The target is a ferredoxin from Synechococcales, possibly a single domain of the protein, and the binder is a nanobody of 126 residues.

Target sequence: MGKEIHKHLLLCATPTKQKCFKSNEGQKTWESLKKTLKKFENDPSTKNFHILRSKADCLRICKNGPILLVWPDGIWYEKVSPEKISEIFTSHIIKGKPIEKWIFKKTPFLNSPRYS

Starting nanobody: QVQLVESGGGLVQAGGSLRLSCAVSGRLLYAYIIGWFRQAPGKEREFVATIDWDDGDTLYADSVKGRFTISRDTAKNMVFLQMNSLKIEDTALYYCAVRVILGYFYNVSERYYAYWGQGTQVTVSS

Folding the sequences together gives this model.
Amino acid sequence: MGKEIHKHLLLCATPTKQKCFKSNEGQKTWESLKKTLKKFENDPSTKNFHILRSKADCLRICKNGPILLVWPDGIWYEKVSPEKISEIFTSHIIKGKPIEKWIFKKTPFLNSPRYS
Amino acid sequence: QVQLVESGGGLVQAGGSLRLSCAVSGRLLYAYIIGWFRQAPGKEREFVATIDWDDGDTLYADSVKGRFTISRDTAKNMVFLQMNSLKIEDTALYYCAVRVILGYFYNVSERYYAYWGQGTQVTVSS
Repeated sequence: MGKEIHKHLLLCATPTKQKCFKSNEGQKTWESLKKTLKKFENDPSTKNFHILRSKADCLRICKNGPILLVWPDGIWYEKVSPEKISEIFTSHIIKGKPIEKWIFKKTPFLNSPRYS
Repeated sequence: QVQLVESGGGLVQAGGSLRLSCAVSGRLLYAYIIGWFRQAPGKEREFVATIDWDDGDTLYADSVKGRFTISRDTAKNMVFLQMNSLKIEDTALYYCAVRVILGYFYNVSERYYAYWGQGTQVTVSS
């Protein structure tokens, strides 16, 4: 009932310029993300936690796509694939261990003393 | 649904050793991170140690580093806490817990742990 939103996963899956990806890579990766999150939502252990997902046309990174942003962590993954979605979810989202070799950028929000 | 049962607590003299066990039964799809916490009378419950069930990565509270070792036996579904060089300040009720809350591995707040055992008492005498 009182689920907290813990993460928001934003995937650049339908870029306005098709030169960034191989054909259909973005859509395949989006489908993998949806399946991964549906499995998470159906598990009894996750009743207090919610992960949002969004498919985006452009996240303003015009190379090395598909791009996945994990918010609010501020962790940006590049060259994301259906297989990498599964690994990122288990290691980063569940275990809290970001996969450094796939990160191309970090833009974390700094904690404010007023919000700690 | 996962259940946790701690054992191995007792009375021990300062400088001594104890080994706590946590029997894990049942299984949740996302129960990768298992930890030990403790609560002394009149104090808040505090983090002691945690282990990643899959790869064995560990974290320890500064107050126990070098003295305590967390380990697991995946064949027996057990997690252990070896406590050496015990001090009077280690006297507490020790809990085993499973993290299912989505946070960084380094963040050891108890709020990330959703399933808890009943605790086992450790009393260190002078």

The nanobody starts with all three CDR loops on the target. In CDR1, Y30 lies against target F40, D43, T46 and I94. In CDR2, D52, D54, D55 and D57 form salt bridges with target K95 or K97. In CDR3, L102 nestles among target H6, I51, I93 and I94. Numbering is sequential along each chain rather than by an antibody scheme.

All structures and outcomes here are computed, not measured, with each effect coming from a comparison of predicted interfaces. Every replacement is made in the nanobody, on the best design so far, called the template.

Problem: L29T, L102I and F105W: good idea or bad idea for binding?

Solution: Bad idea; predicted binding drops, and the template stays. L29 touches target K39, L102 fills a largely hydrophobic patch, and F105 rests on target K97. The new design has no reliable pose, so its contacts cannot say which replacement is responsible.

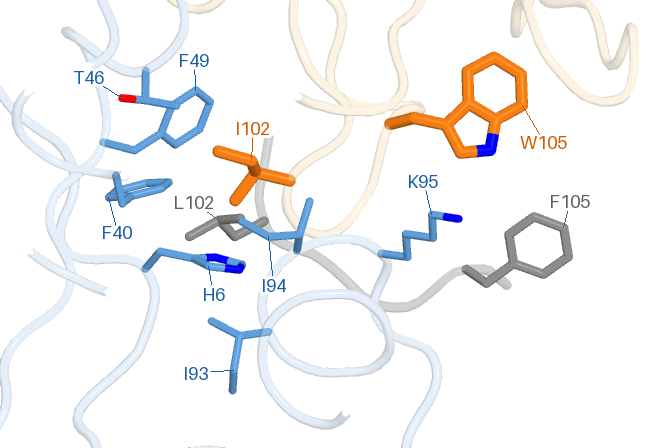
L102I and F105W near target H6, F49 and I94, with old side chains gray, new ones orange and target residues blue. Here and below, any dashes link polar atoms that lie close in one sampled model; some don't hold up in repeat predictions, and the text doesn't count them.

Problem: After R99F, I101S and F105Y, how well does the nanobody bind?

Solution: Less well, by prediction, so the template stands. R99 hydrogen-bonds to the backbone of target K95, which a phenylalanine side chain cannot do, and serine offers target F49 less surface than I101. Either might matter, but the new placement is uncertain.

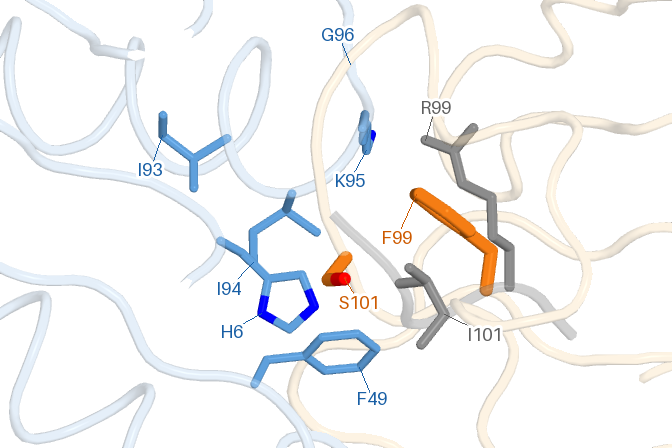
I101S and R99F near target F49 and K95.

Problem: With R99F, L102F and Y104L, does the nanobody become less sticky?

Solution: Yes, it is modelled as less sticky, and is set aside. The side chains that hydrogen-bond to target K95 and D73, R99 and Y104, both turn nonpolar, while position 102 grows bulkier. No dependable pose shows how they settle.

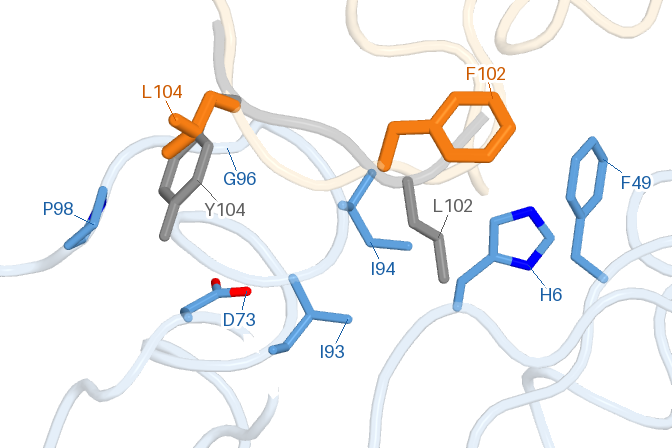
L102F and Y104L near target H6, D73 and P98.

Problem: Are Y32E and L102P a good idea?

Solution: No; predicted binding falls, and the template is unchanged. Y32 lies against target T90, I94 and K95. Glutamate removes that ring, and proline shortens and stiffens position 102. Lost hydrophobic packing is plausible, though the pose is unresolved.

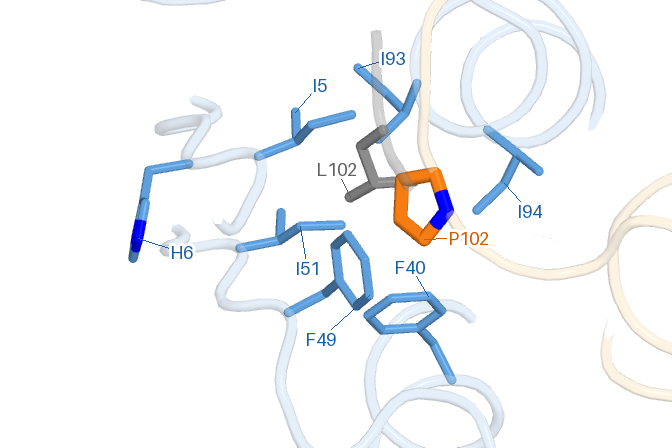
L102P near target H6, I51, I93 and I94.

Problem: How does the nanobody fare after L102I and Y104G?

Solution: It is predicted to bind better and becomes the template. The pose shifts: I102 keeps target H6 and I94 but trades I51 and I93 for F40 and F49. G104 gives up the tyrosine's contacts with target D73 and P98, while Y30 gains target F89. Glycine may let the loop reseat its branched neighbour, but neither replacement is tested alone.

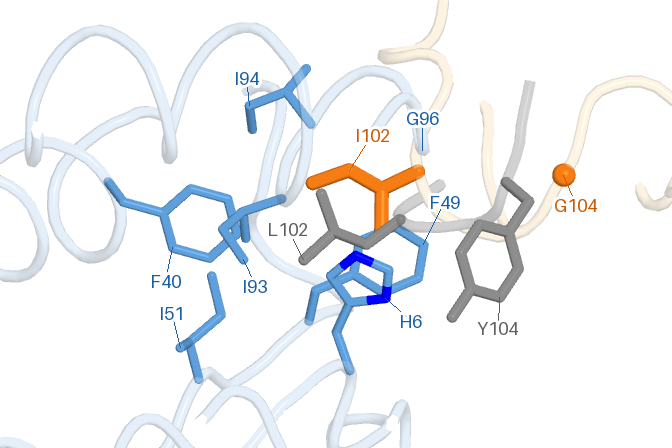
L102I and Y104G near target F40, F49 and I94.

Problem: Do I101K and F105W make it less sticky?

Solution: Yes, far less in the prediction, so neither is kept. In the template, I101 now touches target I94 and K95, and F105 has no steady partner. With no trustworthy new pose, the contacts leave the drop unexplained.

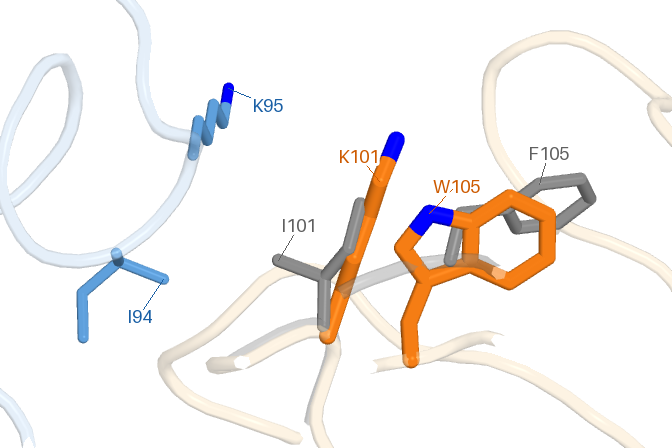
I101K and F105W near target I94 and K95.

Problem: Y30I with I102L: good idea or bad?

Solution: Bad; computed binding falls sharply, and the template remains. Y30 hydrogen-bonds to the backbone of target F40 and touches F40, D43, T46, F89 and I94. Isoleucine lacks both its hydroxyl and its broad ring. That is a likely cost, but position 102 changes too and the pose is uncertain.

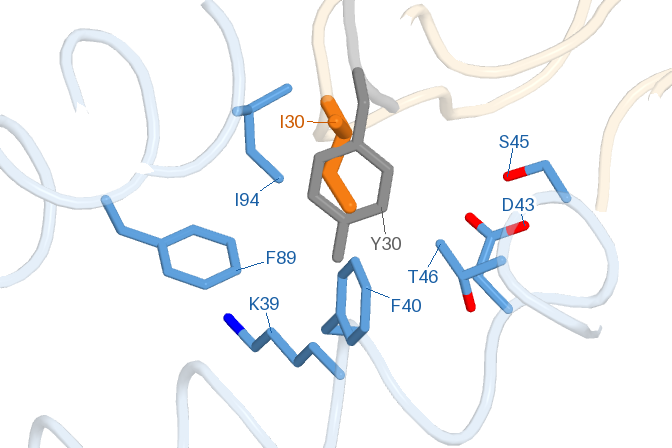
Y30I near target F40, D43, T46 and I94.

Problem: After L29T and F105W, how well does it bind?

Solution: Probably about as well as before, so the template stays. T29 exchanges leucine's packing on target K39 for a hydrogen bond to D43. W105, like F105, finds no steady partner, and V100 loses target T46. Gains and losses may cancel.

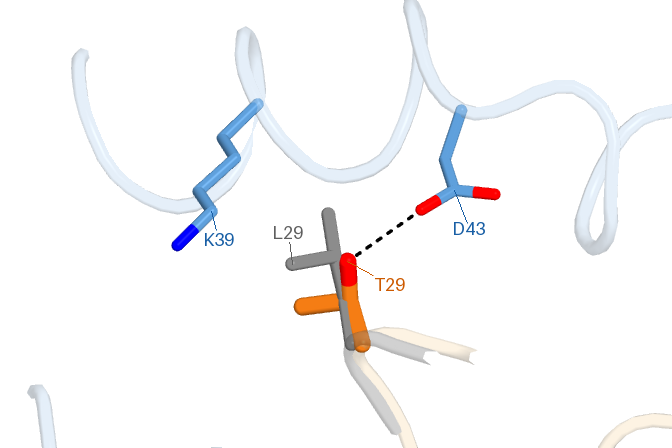
L29T near target K39 and D43.

Problem: Is the design with L29H, I101F and G104L less sticky?

Solution: Yes, according to the prediction, and it is dropped. H29 bonds to target D43, F101 moves from target I94 and K95 to H6 and F49, and L104 reaches target P98. The pose shifts, Y32 regains contacts, and I102 loses target H6. The larger side chains may seat the loop less comfortably.

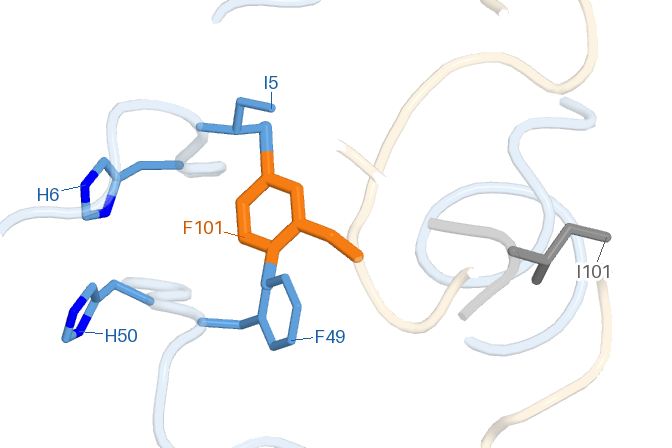
I101F near target H6 and F49, with the old binder laid onto the new pose.

Problem: Is combining L29T, I101K and F105W a good idea?

Solution: Yes; predicted affinity rises, making this the template. T29 bonds to target D43, and K101 to the backbone of target K95. W105 now hydrogen-bonds to target E4 and lies against H6 and F49. G103 gains backbone hydrogen bonds with target K7, I93 and I94, although D54 loses its salt bridge.

Adding I101K to the unchanged-scoring L29T and F105W pair helps, as does adding L29T to the much weaker I101K and F105W pair. The replacements seem to depend on each other to seat CDR3.

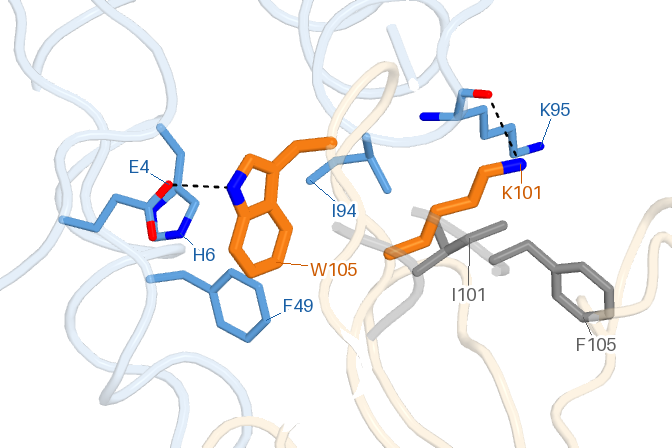
I101K and F105W near target E4, H6, F49 and K95.

Problem: How well does it bind after D54N and Y112V?

Solution: Much less well, as modelled, so the template holds. D54 only grazes target K95, whereas Y112 lies against target N48 and F49. Losing that ring is the likelier cause, but the two are not separated and no reliable pose emerges.

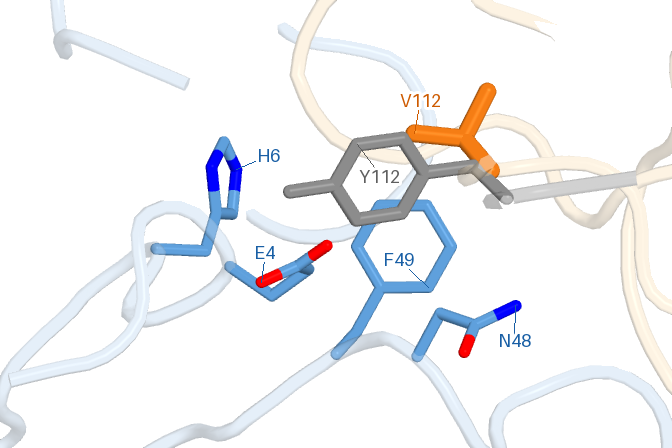
Y112V near target N48 and F49.

Problem: With Y106I and V108T, does it become less sticky?

Solution: No, it is predicted to be stickier and takes over as template. Neither CDR3 position touches the target steadily before or after, so contacts do not explain the gain.

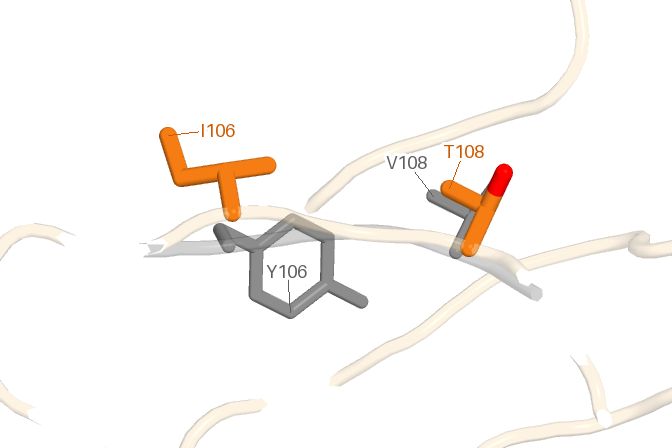
Y106I and V108T, with no target residue close enough to draw.

Problem: K101R, I102L and A114G: good or bad for binding?

Solution: Bad; predicted binding drops steeply, and none is kept. R101 retains the backbone bond to target K95 but loses the packing. L102 trades target K7 for H6 and I94, and G114 swaps packing on target S45 for a backbone bond with P44. Despite new bonds elsewhere, T29 loses target D43 and G103 loses target K7, which suggests a poorer fit.

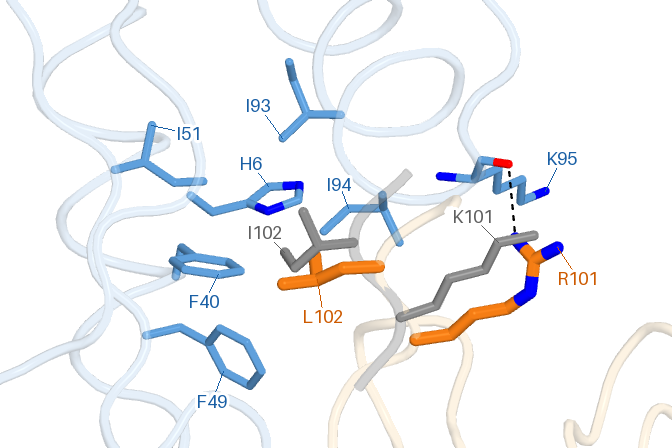
I102L and K101R near target H6, I94 and K95.

Problem: After I102L, G103N and Y115W, how well does it bind?

Solution: Far less well in the prediction, leaving the template in place. L102 gains target H6, I93 and I94, and W115 adds target P44. However, positions 102 and 103 both lose target K7, K101 loses its bond to target K95, and W105 leaves target F49. The new contacts may come at the expense of the loop's overall fit.

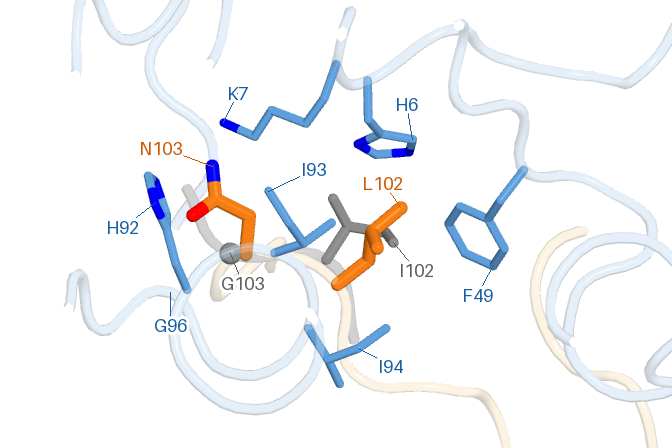
I102L and G103N near target K7, I93 and I94.

Problem: Do I106S, N107G and E110P make it less sticky?

Solution: No, it is computed to be stickier and becomes the template. None of these positions has a steady target contact in either design. Glycine and proline might favor a useful loop shape, but that is conjecture.

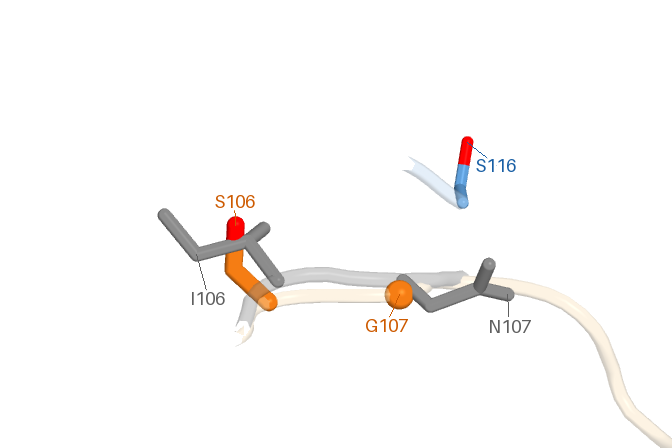
N107G and I106S near target S116.

Problem: Are T29Q, V100K and G104D a good idea?

Solution: No; predicted binding falls a long way, and the template stays. T29 bonds to target D43, V100 sits against target T46 and F49, and the G104 backbone now bonds to target R114. A long, charged lysine may suit valine's site poorly, though the unresolved pose prevents singling it out.

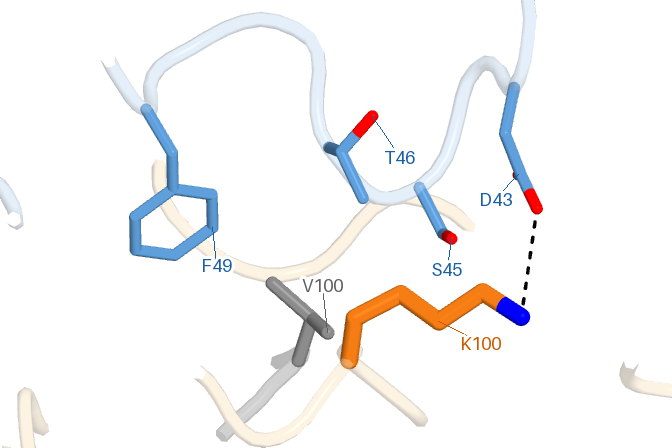
V100K near target T46 and F49.

Problem: How well does it bind after W105F and G107N?

Solution: Much less well, by prediction, so both are discarded. W105 hydrogen-bonds to target E4 and touches H6, F49 and R114. Phenylalanine is smaller and has no ring NH, while asparagine restricts the backbone more than glycine. Either could contribute, and the new placement is uncertain.

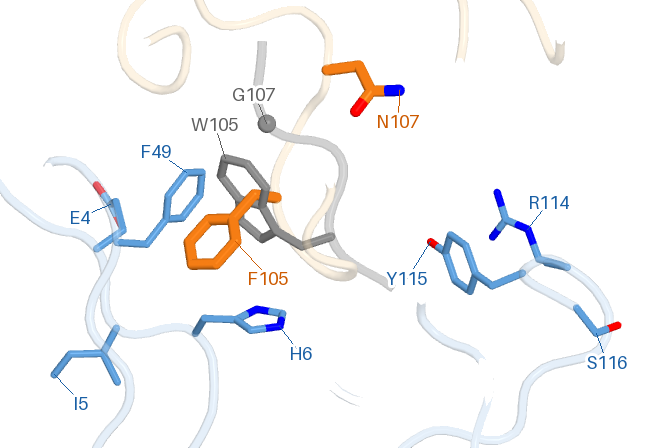
W105F and G107N near target E4, H6, F49 and R114.

The best design overall carries L29T, I101K, L102I, Y104G, F105W, Y106S, N107G, V108T and E110P. It is predicted to bind far better than the start, with a confidently modelled interface.

Final nanobody: QVQLVESGGGLVQAGGSLRLSCAVSGRLTYAYIIGWFRQAPGKEREFVATIDWDDGDTLYADSVKGRFTISRDTAKNMVFLQMNSLKIEDTALYYCAVRVKIGGWSGTSPRYYAYWGQGTQVTVSS

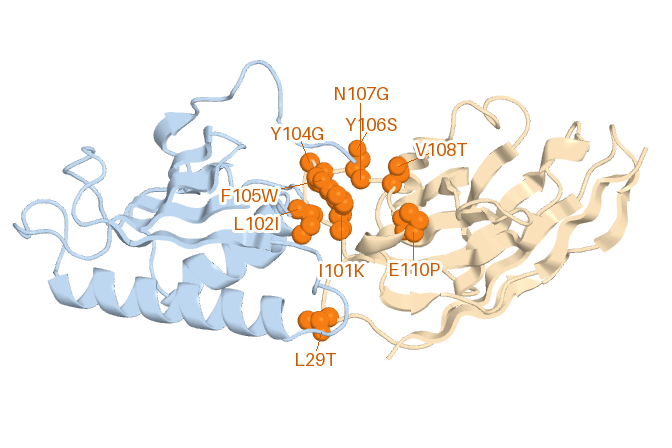
The final complex, with the target pale blue, the nanobody pale orange and side chains that differ from the start as orange spheres.

The predictions favor a nanobody that surrounds target F49 with hydrophobic side chains: branched V100 and I102, and aromatic W105 and Y112, both of which also hydrogen-bond to target E4. They favor glycines at 103 and 104, whose backbones bond to target K7, I93, I94 and R114, with K101 reaching the backbone of target K95. In CDR1, they favor tyrosine at 30 against target F40 and a small hydrogen-bonding residue at 29 for target D43. The starting CDR2 salt bridges are absent from the final interface.

The predictions disfavor designs that remove the rings at 30 or 112, shrink W105, enlarge the glycines at 103 or 104, or return 102 to leucine. Each of those replacements comes with others, so they are cautions about combinations, and the same replacement can fare differently in different company.